The target is a bacterial response regulator.

Target sequence: MPSLTIASPRLFESVPAPRLREGVGRSSGGPVVMVVSESPLMRLAMGRELAPAYGLIHAQGVASAGRRMELGAMPAAVVVDLDSVERSGSYAFLARLVERDFEGPRVLVSSRLSPDLAEAFRGSCRTHFALARPWRPGALRALMASVLGASAPLRAAVGR

Starting binder sequence: SIEESLKKFAKNPAGKDEILDALEKLAKEKGQKQVVKELKKYRDGKEMISPDLAKDIIKYLKKQ

A model of the two together, with the target as the first chain:
């Protein structure tokens, strides 16, 4: 299962021009990525790779992630840590994103990736990208840049 | 000190046990039971830790 190098996505969705409506106050001007994990250490690890280029919404679980999006959070992409978040809850959250026509890429992170797991989320949750834990430093950043495209991660807040 | 352990780890990132011991002690002092459990994954090689991540974990724990 670690040999499932899903970091090579079969298909990535183009990210529409985001409607960044609300208060991602830290790294305004760039695309915002929501990182969903009950693990503080995993959120720190993901943040270390992403924060220089992306604004972050930290969600401590799928219930919190769901509430933030219901309250108007509009991330450009979502990363879900399947090791810390219950599988059924993760599935329900991602299925809800399909129902809401969320257009951004969804990325799964797990130490137990398998072809069957990836297919289940791809088919039912339109989730085409996954990254095995542990990943080589920089792999999450590279995957995110790939799935969001070079024109999306703007550093418009630099200087002004 | 944990700062000395971090410096040693930065010079030899393959030698993670000392910094992990220091992180575990700090997490226990801060009552961070979930962090203590998750540090085992790093010790067992199920997760990767770098000197930069170790520094960030120290900062997080000190704020708790």
């Amino acid at each position: 299962m670690p040999s499932l190098t899903i970091a090579s996505p079969r298909l990535f969705e183009s990210v529409p021009a985001p409607r960044l409506r609300e208060g991602v106050g830290r790294s305004s001007g760039g695309p915002v990525v929501m990182v969903v994990s009950e693990s503080p250490l995993m959120r720190l690890a993901m943040g270390r790779e992403l924060a220089p280029a992306y604004g972050l919404i930290h969600a401590q679980g799928v219930a919190s992630a769901g509430r933030r999006m219901e309250l108007g959070a509009m991330p450009a992409a979502v990363v879900v840590d399947l090791d810390s978040v219950e599988r059924s809850g993760s599935y329900a959250f991602l299925a809800r994103l399909v129902e809401r026509d969320f257009e951004g890429p969804r990325v799964l992170v797990s130490s137990r990736l398998s072809p069957d797991l990836a297919e289940a989320f791809r088919g039912s949750c339109r989730t085409h990208f996954a990254l095995a834990r542990p990943w080589r430093p920089g792999a999450l950043r590279a995957l995110m840049a790939s799935v969001l495209g070079a024109s999306a991660p703007l550093r418009a807040a630099v200087g002004r | 000190s944990i700062e000395e352990s971090l410096k040693k780890f930065a010079k030899n990132p393959a030698g993670k046990d000392e910094i992990l011991d220091a992180l575990e002690k700090l997490a226990k002092e801060k009552g961070q039971k979930q962090v203590v459990k998750e540090l085992k994954k790093y010790r067992d090689g199920k997760e990767m830790i770098s000197p930069d991540l170790a520094k960030d974990i120290i900062k997080y724990l000190k704020k708790q």

All structures and effects described here came from computer models, and none has been checked by experiment.

The first design made the replacements Q34K and L53F in the binder. Q34, on helix 3, had hydrogen-bonded to the backbone of target E38 and rested against target P40, while L53, on helix 4, had lain against target L44 and A45. Predicted affinity increased, and both replacements were carried forward. K34 kept the P40 contact without the hydrogen bond. F53 retained the leucine's partners and also reached target R48, whose new neighbours included a hydrogen bond involving backbone with binder D52. The larger ring probably covered this mostly nonpolar stretch of target helix more fully, although the lysine may have contributed too.

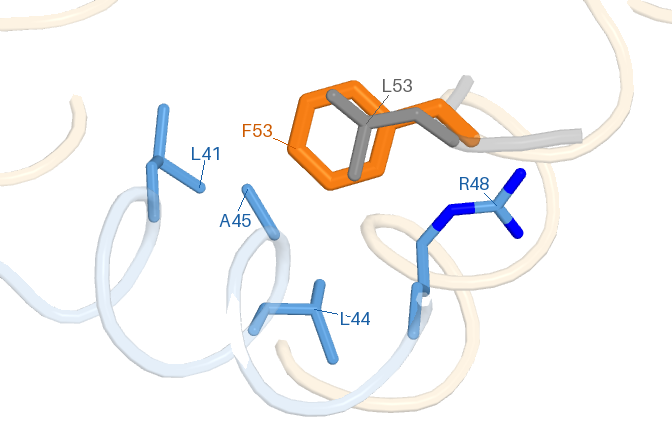
L53F beside target L41, L44, A45 and R48, with the old side chain in gray, the new one in orange and the target's residues in blue. The close-ups each come from a single predicted structure, whose polar contacts are dashed; some don't hold up in repeat predictions, and the text doesn't count them.

V35M and E47Y were then made in the best design so far. Binder V35 had touched target P40 and L41, and E47, in the binder's loop, had formed a salt bridge with target R133. Predicted affinity fell, so neither replacement was kept. M35 touched the same residues as the valine. Y47 lay against target R133 and P134 but had no charge to pair with the arginine. Losing that salt bridge may have been the cost, even though a new one appeared between binder K34 and target E38.

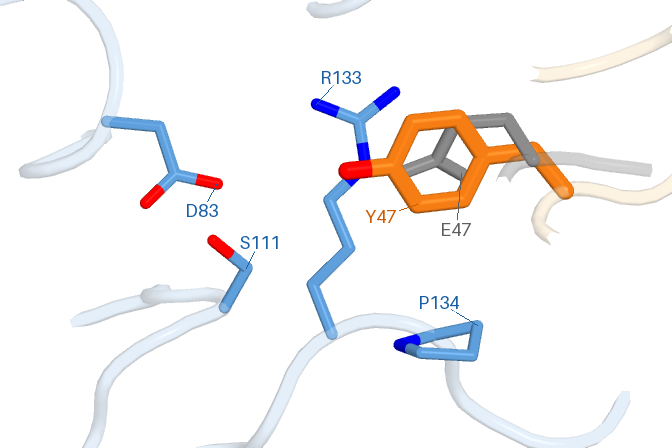
E47Y with target D83, S111, R133 and P134.

The next design placed aspartate at two binder positions, through K34D and F53D. The lysine had touched target P40, and the phenylalanine had covered target L44, A45 and R48. There was a large decrease in predicted affinity. No reliable binding arrangement emerged, so the new contacts could not be read. A short, charged side chain is a poor substitute for a ring on a nonpolar surface, and D34 may also have been repelled by target E38.

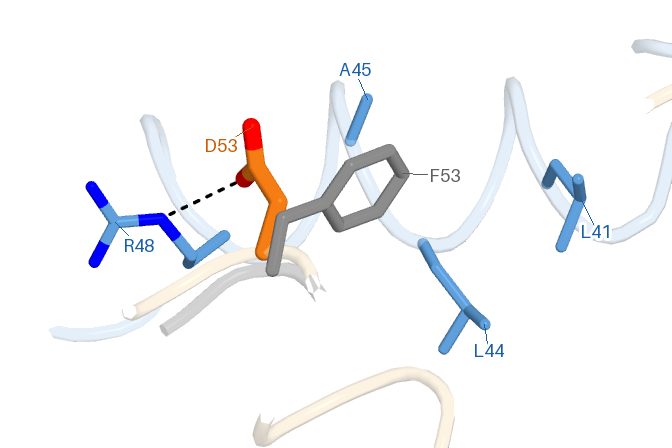
F53D with target L41, L44, A45 and R48.

E38W was paired with F53S. The binder's E38 had hydrogen-bonded to target S39 and leaned against both S39 and L41, and F53 had sat over target L44, A45 and R48. Predicted affinity fell steeply, and the binder could not be placed with confidence. Serine would leave most of the ring's space empty, while tryptophan might crowd a site that had held a slimmer, polar side chain. Either could have been responsible.

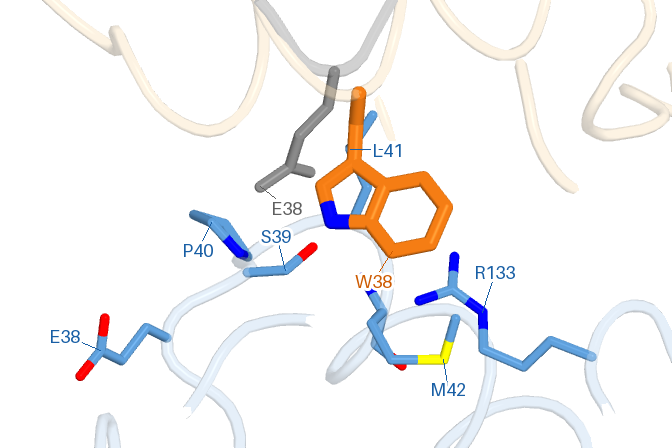
E38W, with the variant laid onto the earlier design's pose, near target S39, P40, L41 and R133.

Another design combined K41Q with Y60D. Binder K41 had been close to the like-charged target R133, and Y60, on helix 4, had rested on target P40. The result was a sharp fall in predicted affinity. Q41 only grazed R133, D60 made no lasting contact with the target, and binder D56 lost touch with target L44. Removing a positive charge near an arginine would ordinarily do little harm, so the loss of the tyrosine seemed the likelier cause.

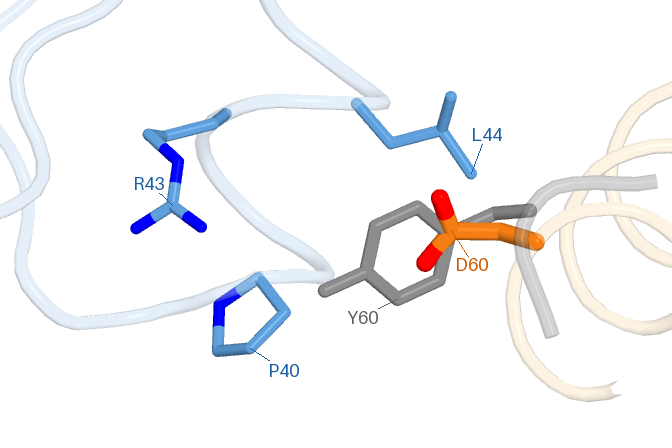
Y60D with target P40, R43 and L44.

E38T and F53K followed, replacing the binder glutamate that touched target S39 and L41 and the ring that touched target L44, A45 and R48. Predicted affinity decreased greatly, with no dependable model of the complex. Lysine would bring a positive charge to a nonpolar patch beside R48, and threonine might be too short to stand in for glutamate. Each design that gave F53 a polar or charged substitute had now fared badly, though always with a second replacement present.

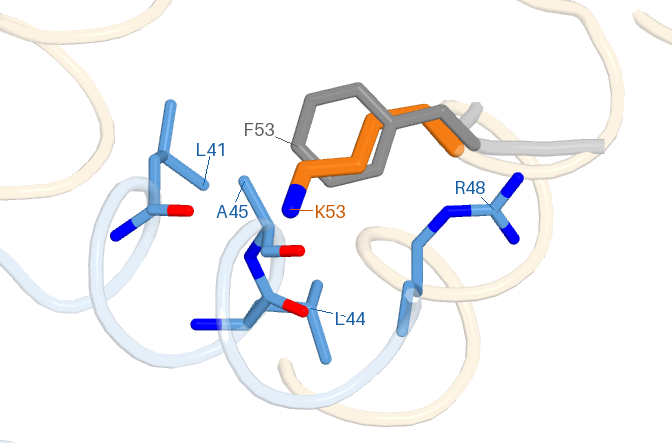
F53K, overlaid on the earlier design's pose, with target L41, L44, A45 and R48.

In the design with K46I and I57P, the binder's loop residue K46 had only brushed target P134, whereas I57 had been seated against target L41 and L44. Predicted affinity dropped a long way, and the binding position became uncertain. Proline lacks the backbone amide hydrogen needed within a helix, so it may have distorted helix 4 as well as weakening the contact with the leucines.

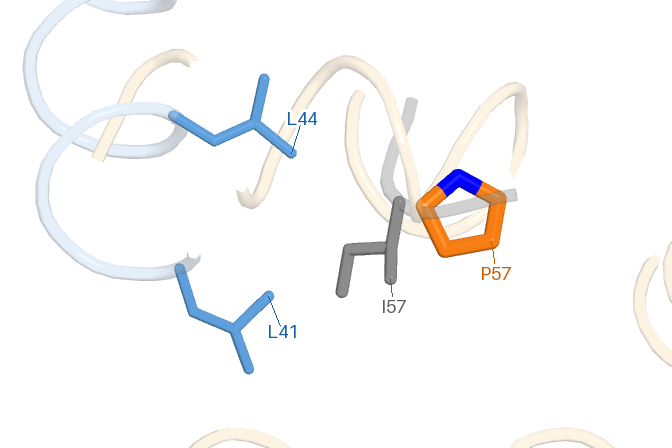
I57P, set onto the earlier design's pose, with target L41 and L44.

E38L and I57V came next. Binder E38 had supplied the hydrogen bond to target S39 and a contact with L41, and I57 had met target L41 and L44. A large fall in predicted affinity followed, again without a trustworthy complex. Leucine cannot hydrogen-bond through its side chain, and valine is a carbon smaller than isoleucine and less comfortable in a helix. The site may need both a polar group at 38 and a full-sized nonpolar one at 57, but this design could not separate the two.

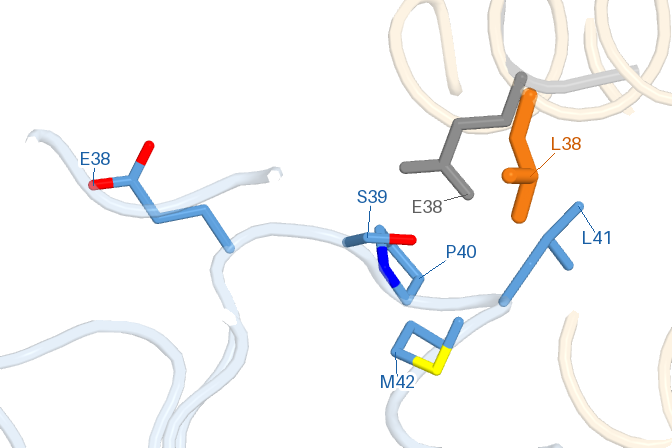
E38L, superimposed on the earlier design's pose, with target E38, S39, P40, L41 and M42.

K41Q was tried again, now with Y42R. On the binder's helix 3, K41 had sat near the positive charge of target R133, and Y42 had touched target L41. Predicted affinity rose sharply, and this became the best design so far. Q41 hydrogen-bonded to target D83, while binder E38 left target S39 and formed a salt bridge with R133. Binder E47 also gained a contact with target P134. The improvement probably came from this rearranged polar network around R133. R42 itself lay near that arginine with the same charge, so its contacts did not explain the gain, and neither replacement could be credited alone.

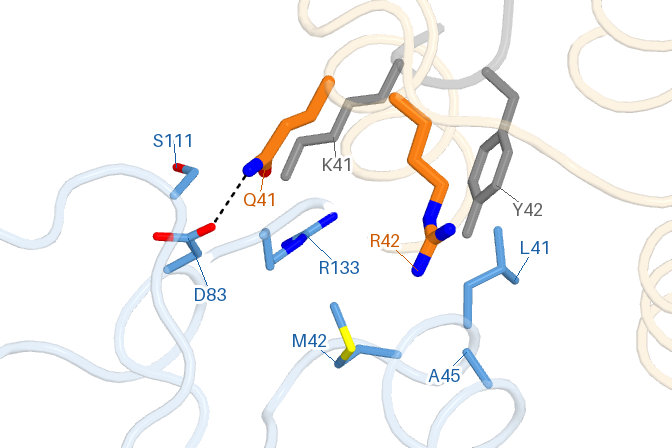
Y42R and K41Q with target L41, M42, A45, D83, S111 and R133.

L39G and D56Y were introduced into this new background. Binder L39 had lain against target L41, and D56 had touched target L44 and R48, forming a salt bridge with the latter. Predicted affinity decreased heavily, and no convincing placement was found. Glycine removes the nonpolar side chain and tends to loosen a helix, while tyrosine gives up the charge that complemented R48. Both were plausible sources of the loss.

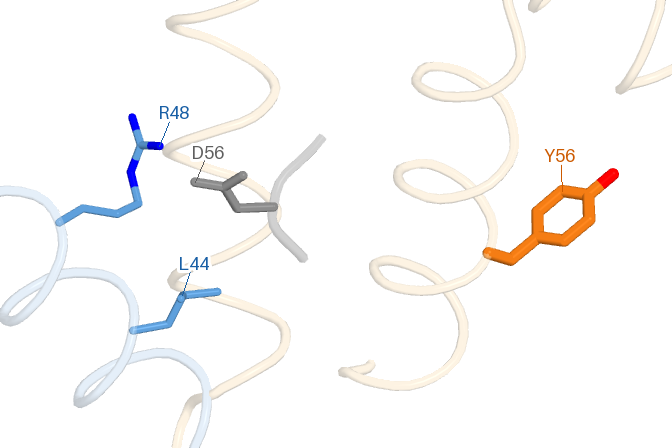
D56Y, laid over the earlier design's pose, with target L44 and R48.

The following design carried V35I and Q41L. The binder's valine had contacted target P40 and L41, and its glutamine had hydrogen-bonded to target D83. Predicted affinity fell by a wide margin. I35 kept the valine's partners, but L41 of the binder found no steady hold on the target. A leucine offers nothing to an aspartate's carboxylate, so the missing hydrogen bond was the more evident explanation.

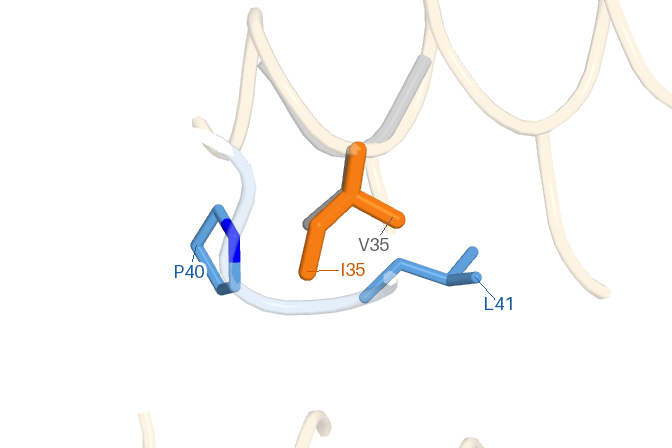
V35I with target P40 and L41.

K34E was combined with D56A. By then binder K34 only skimmed target E38 and P40, while D56 touched target L44 and held the salt bridge to R48. This pair brought a large decrease in predicted affinity. E34 rested against P40, and A56 still touched R48 but had neither the salt bridge nor the L44 contact. Losing that charge pair probably mattered, and an acid near target E38 may have added to the penalty.

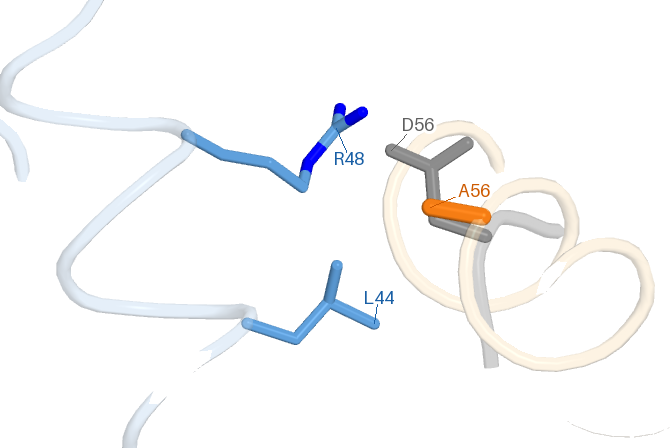
D56A with target L44 and R48.

K34D and L39I altered the binder lysine at the fringe of target E38 and P40 and the leucine that leaned on target L41. Predicted affinity fell markedly. D34 remained at the fringe, I39 made only a glancing contact with L41, and binder D56 fitted less closely against target R48, although small contacts appeared elsewhere on helix 4. Isoleucine branches closer to the backbone than leucine and may not have reached as well. Charge repulsion at position 34 was again a possible contributor.

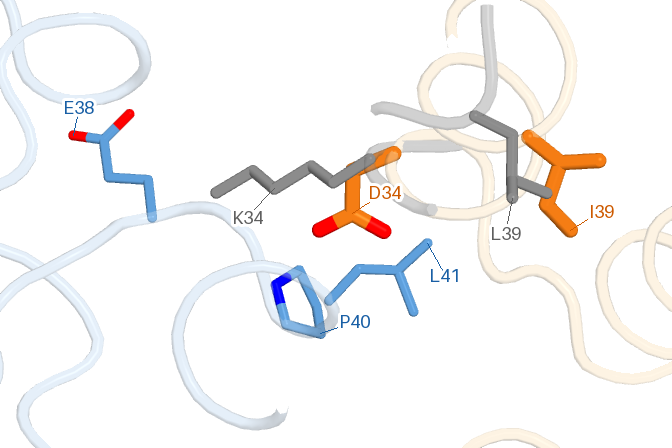
K34D and L39I with target E38, P40 and L41.

V35P and E47D were made together. Binder V35 had touched target P40 and L41, and E47 had lain against target R133 and P134 while forming a salt bridge with the arginine. Predicted affinity rose, and both replacements joined the best design so far. P35 kept the valine's contacts, and D47 preserved the salt bridge and the P134 contact. Binder Q41 settled against target D83 and R133, and Y60 gained target L41. The shorter acid may have allowed a closer fit around R133. Proline was probably tolerated because position 35 lies near the start of its helix, where the backbone can accept it.

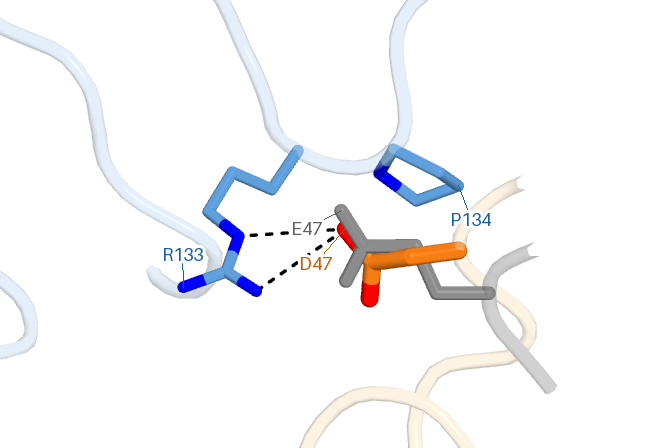
E47D with target R133 and P134.

K46A and Y60F replaced the binder lysine that grazed target P134 and the tyrosine that lay against target P40 and L41. Predicted affinity decreased substantially. A46 and F60 made much the same contacts as their predecessors, yet binder Q41 lost its hydrogen bond to target D83 and its close fit against D83 and R133. The local contacts did not explain that change, though a shift in the loop or in the binder's seating could have caused it.

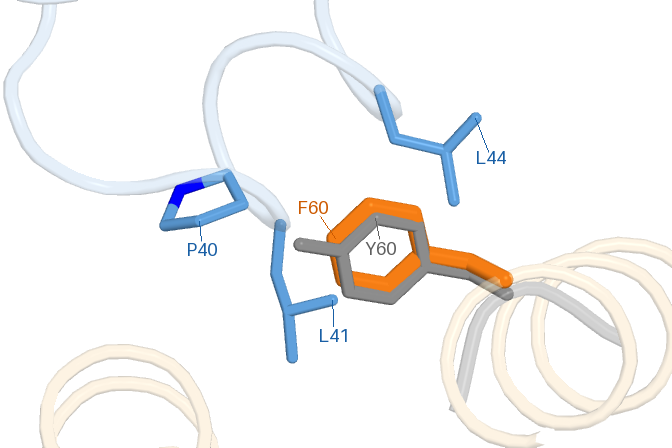
Y60F with target P40, L41 and L44.

E38N and D47Q exchanged two binder acids for neutral amides. Each acid had formed a salt bridge with target R133, with E38 also touching target L41 and D47 touching target P134. Predicted affinity fell sharply, and the complex could no longer be modelled reliably. Amides can hydrogen-bond but cannot balance a positive charge, so R133 probably lost the partners that had made it favourable to bind, especially with binder R42 nearby.

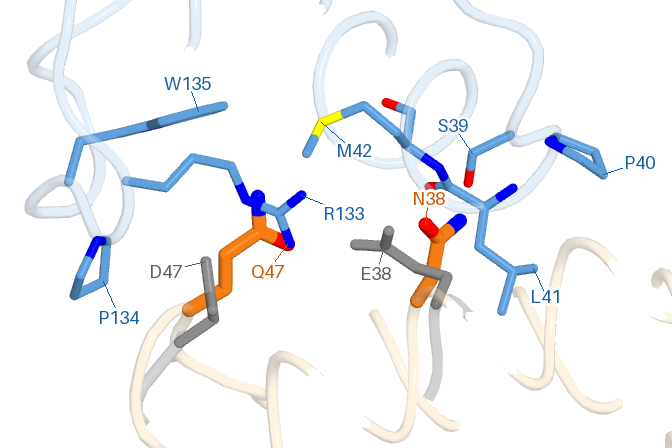
E38N and D47Q, placed on the earlier design's pose, with target S39, P40, L41, M42, R133, P134 and W135.

The best design overall carried Q34K, V35P, K41Q, Y42R, E47D and L53F. Its predicted affinity was far higher than that of the starting binder, and its interface was modelled with confidence.

Final binder sequence: SIEESLKKFAKNPAGKDEILDALEKLAKEKGQKKPVKELKQRRDGKDMISPDFAKDIIKYLKKQ

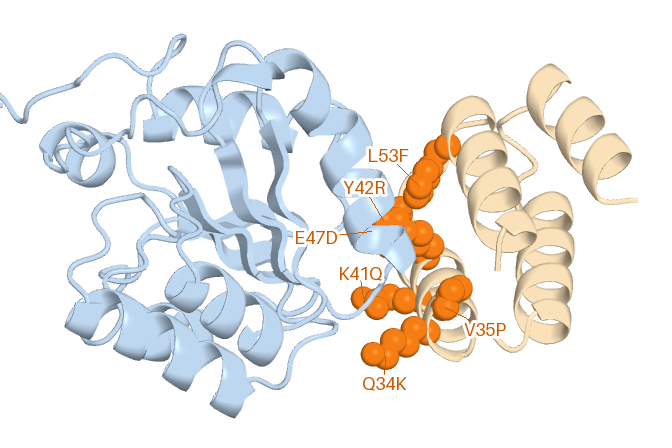
The whole final complex, with the target in pale blue, the binder in pale orange and the side chains that differ from the start as orange spheres.

The predictions favor a binder that covers the target's nonpolar helix face at P40, L41, L44 and A45. The preferred binder residues there were compact P35, leucine at 39, isoleucine at 57 and the aromatic rings of F53 and Y60. Beside that patch, they favor acids at binder positions 38 and 47 to pair with target R133, an acid at 56 for target R48, and glutamine at 41 to hydrogen-bond with target D83 and S111. Binder K34 and R42 belonged to improved designs, but their own contributions remained unclear.

The predictions argue against polar or charged side chains at binder position 53, acids at 34 or 60, smaller or helix-breaking residues at 39 and 57, a nonpolar residue at 41, and removal of the acids that meet the target's arginines. Even conservative replacements such as L39I, I57V and Y60F appeared in designs with much lower predicted affinity. Because every replacement was made as part of a pair, these preferences are inferences from the pattern across designs.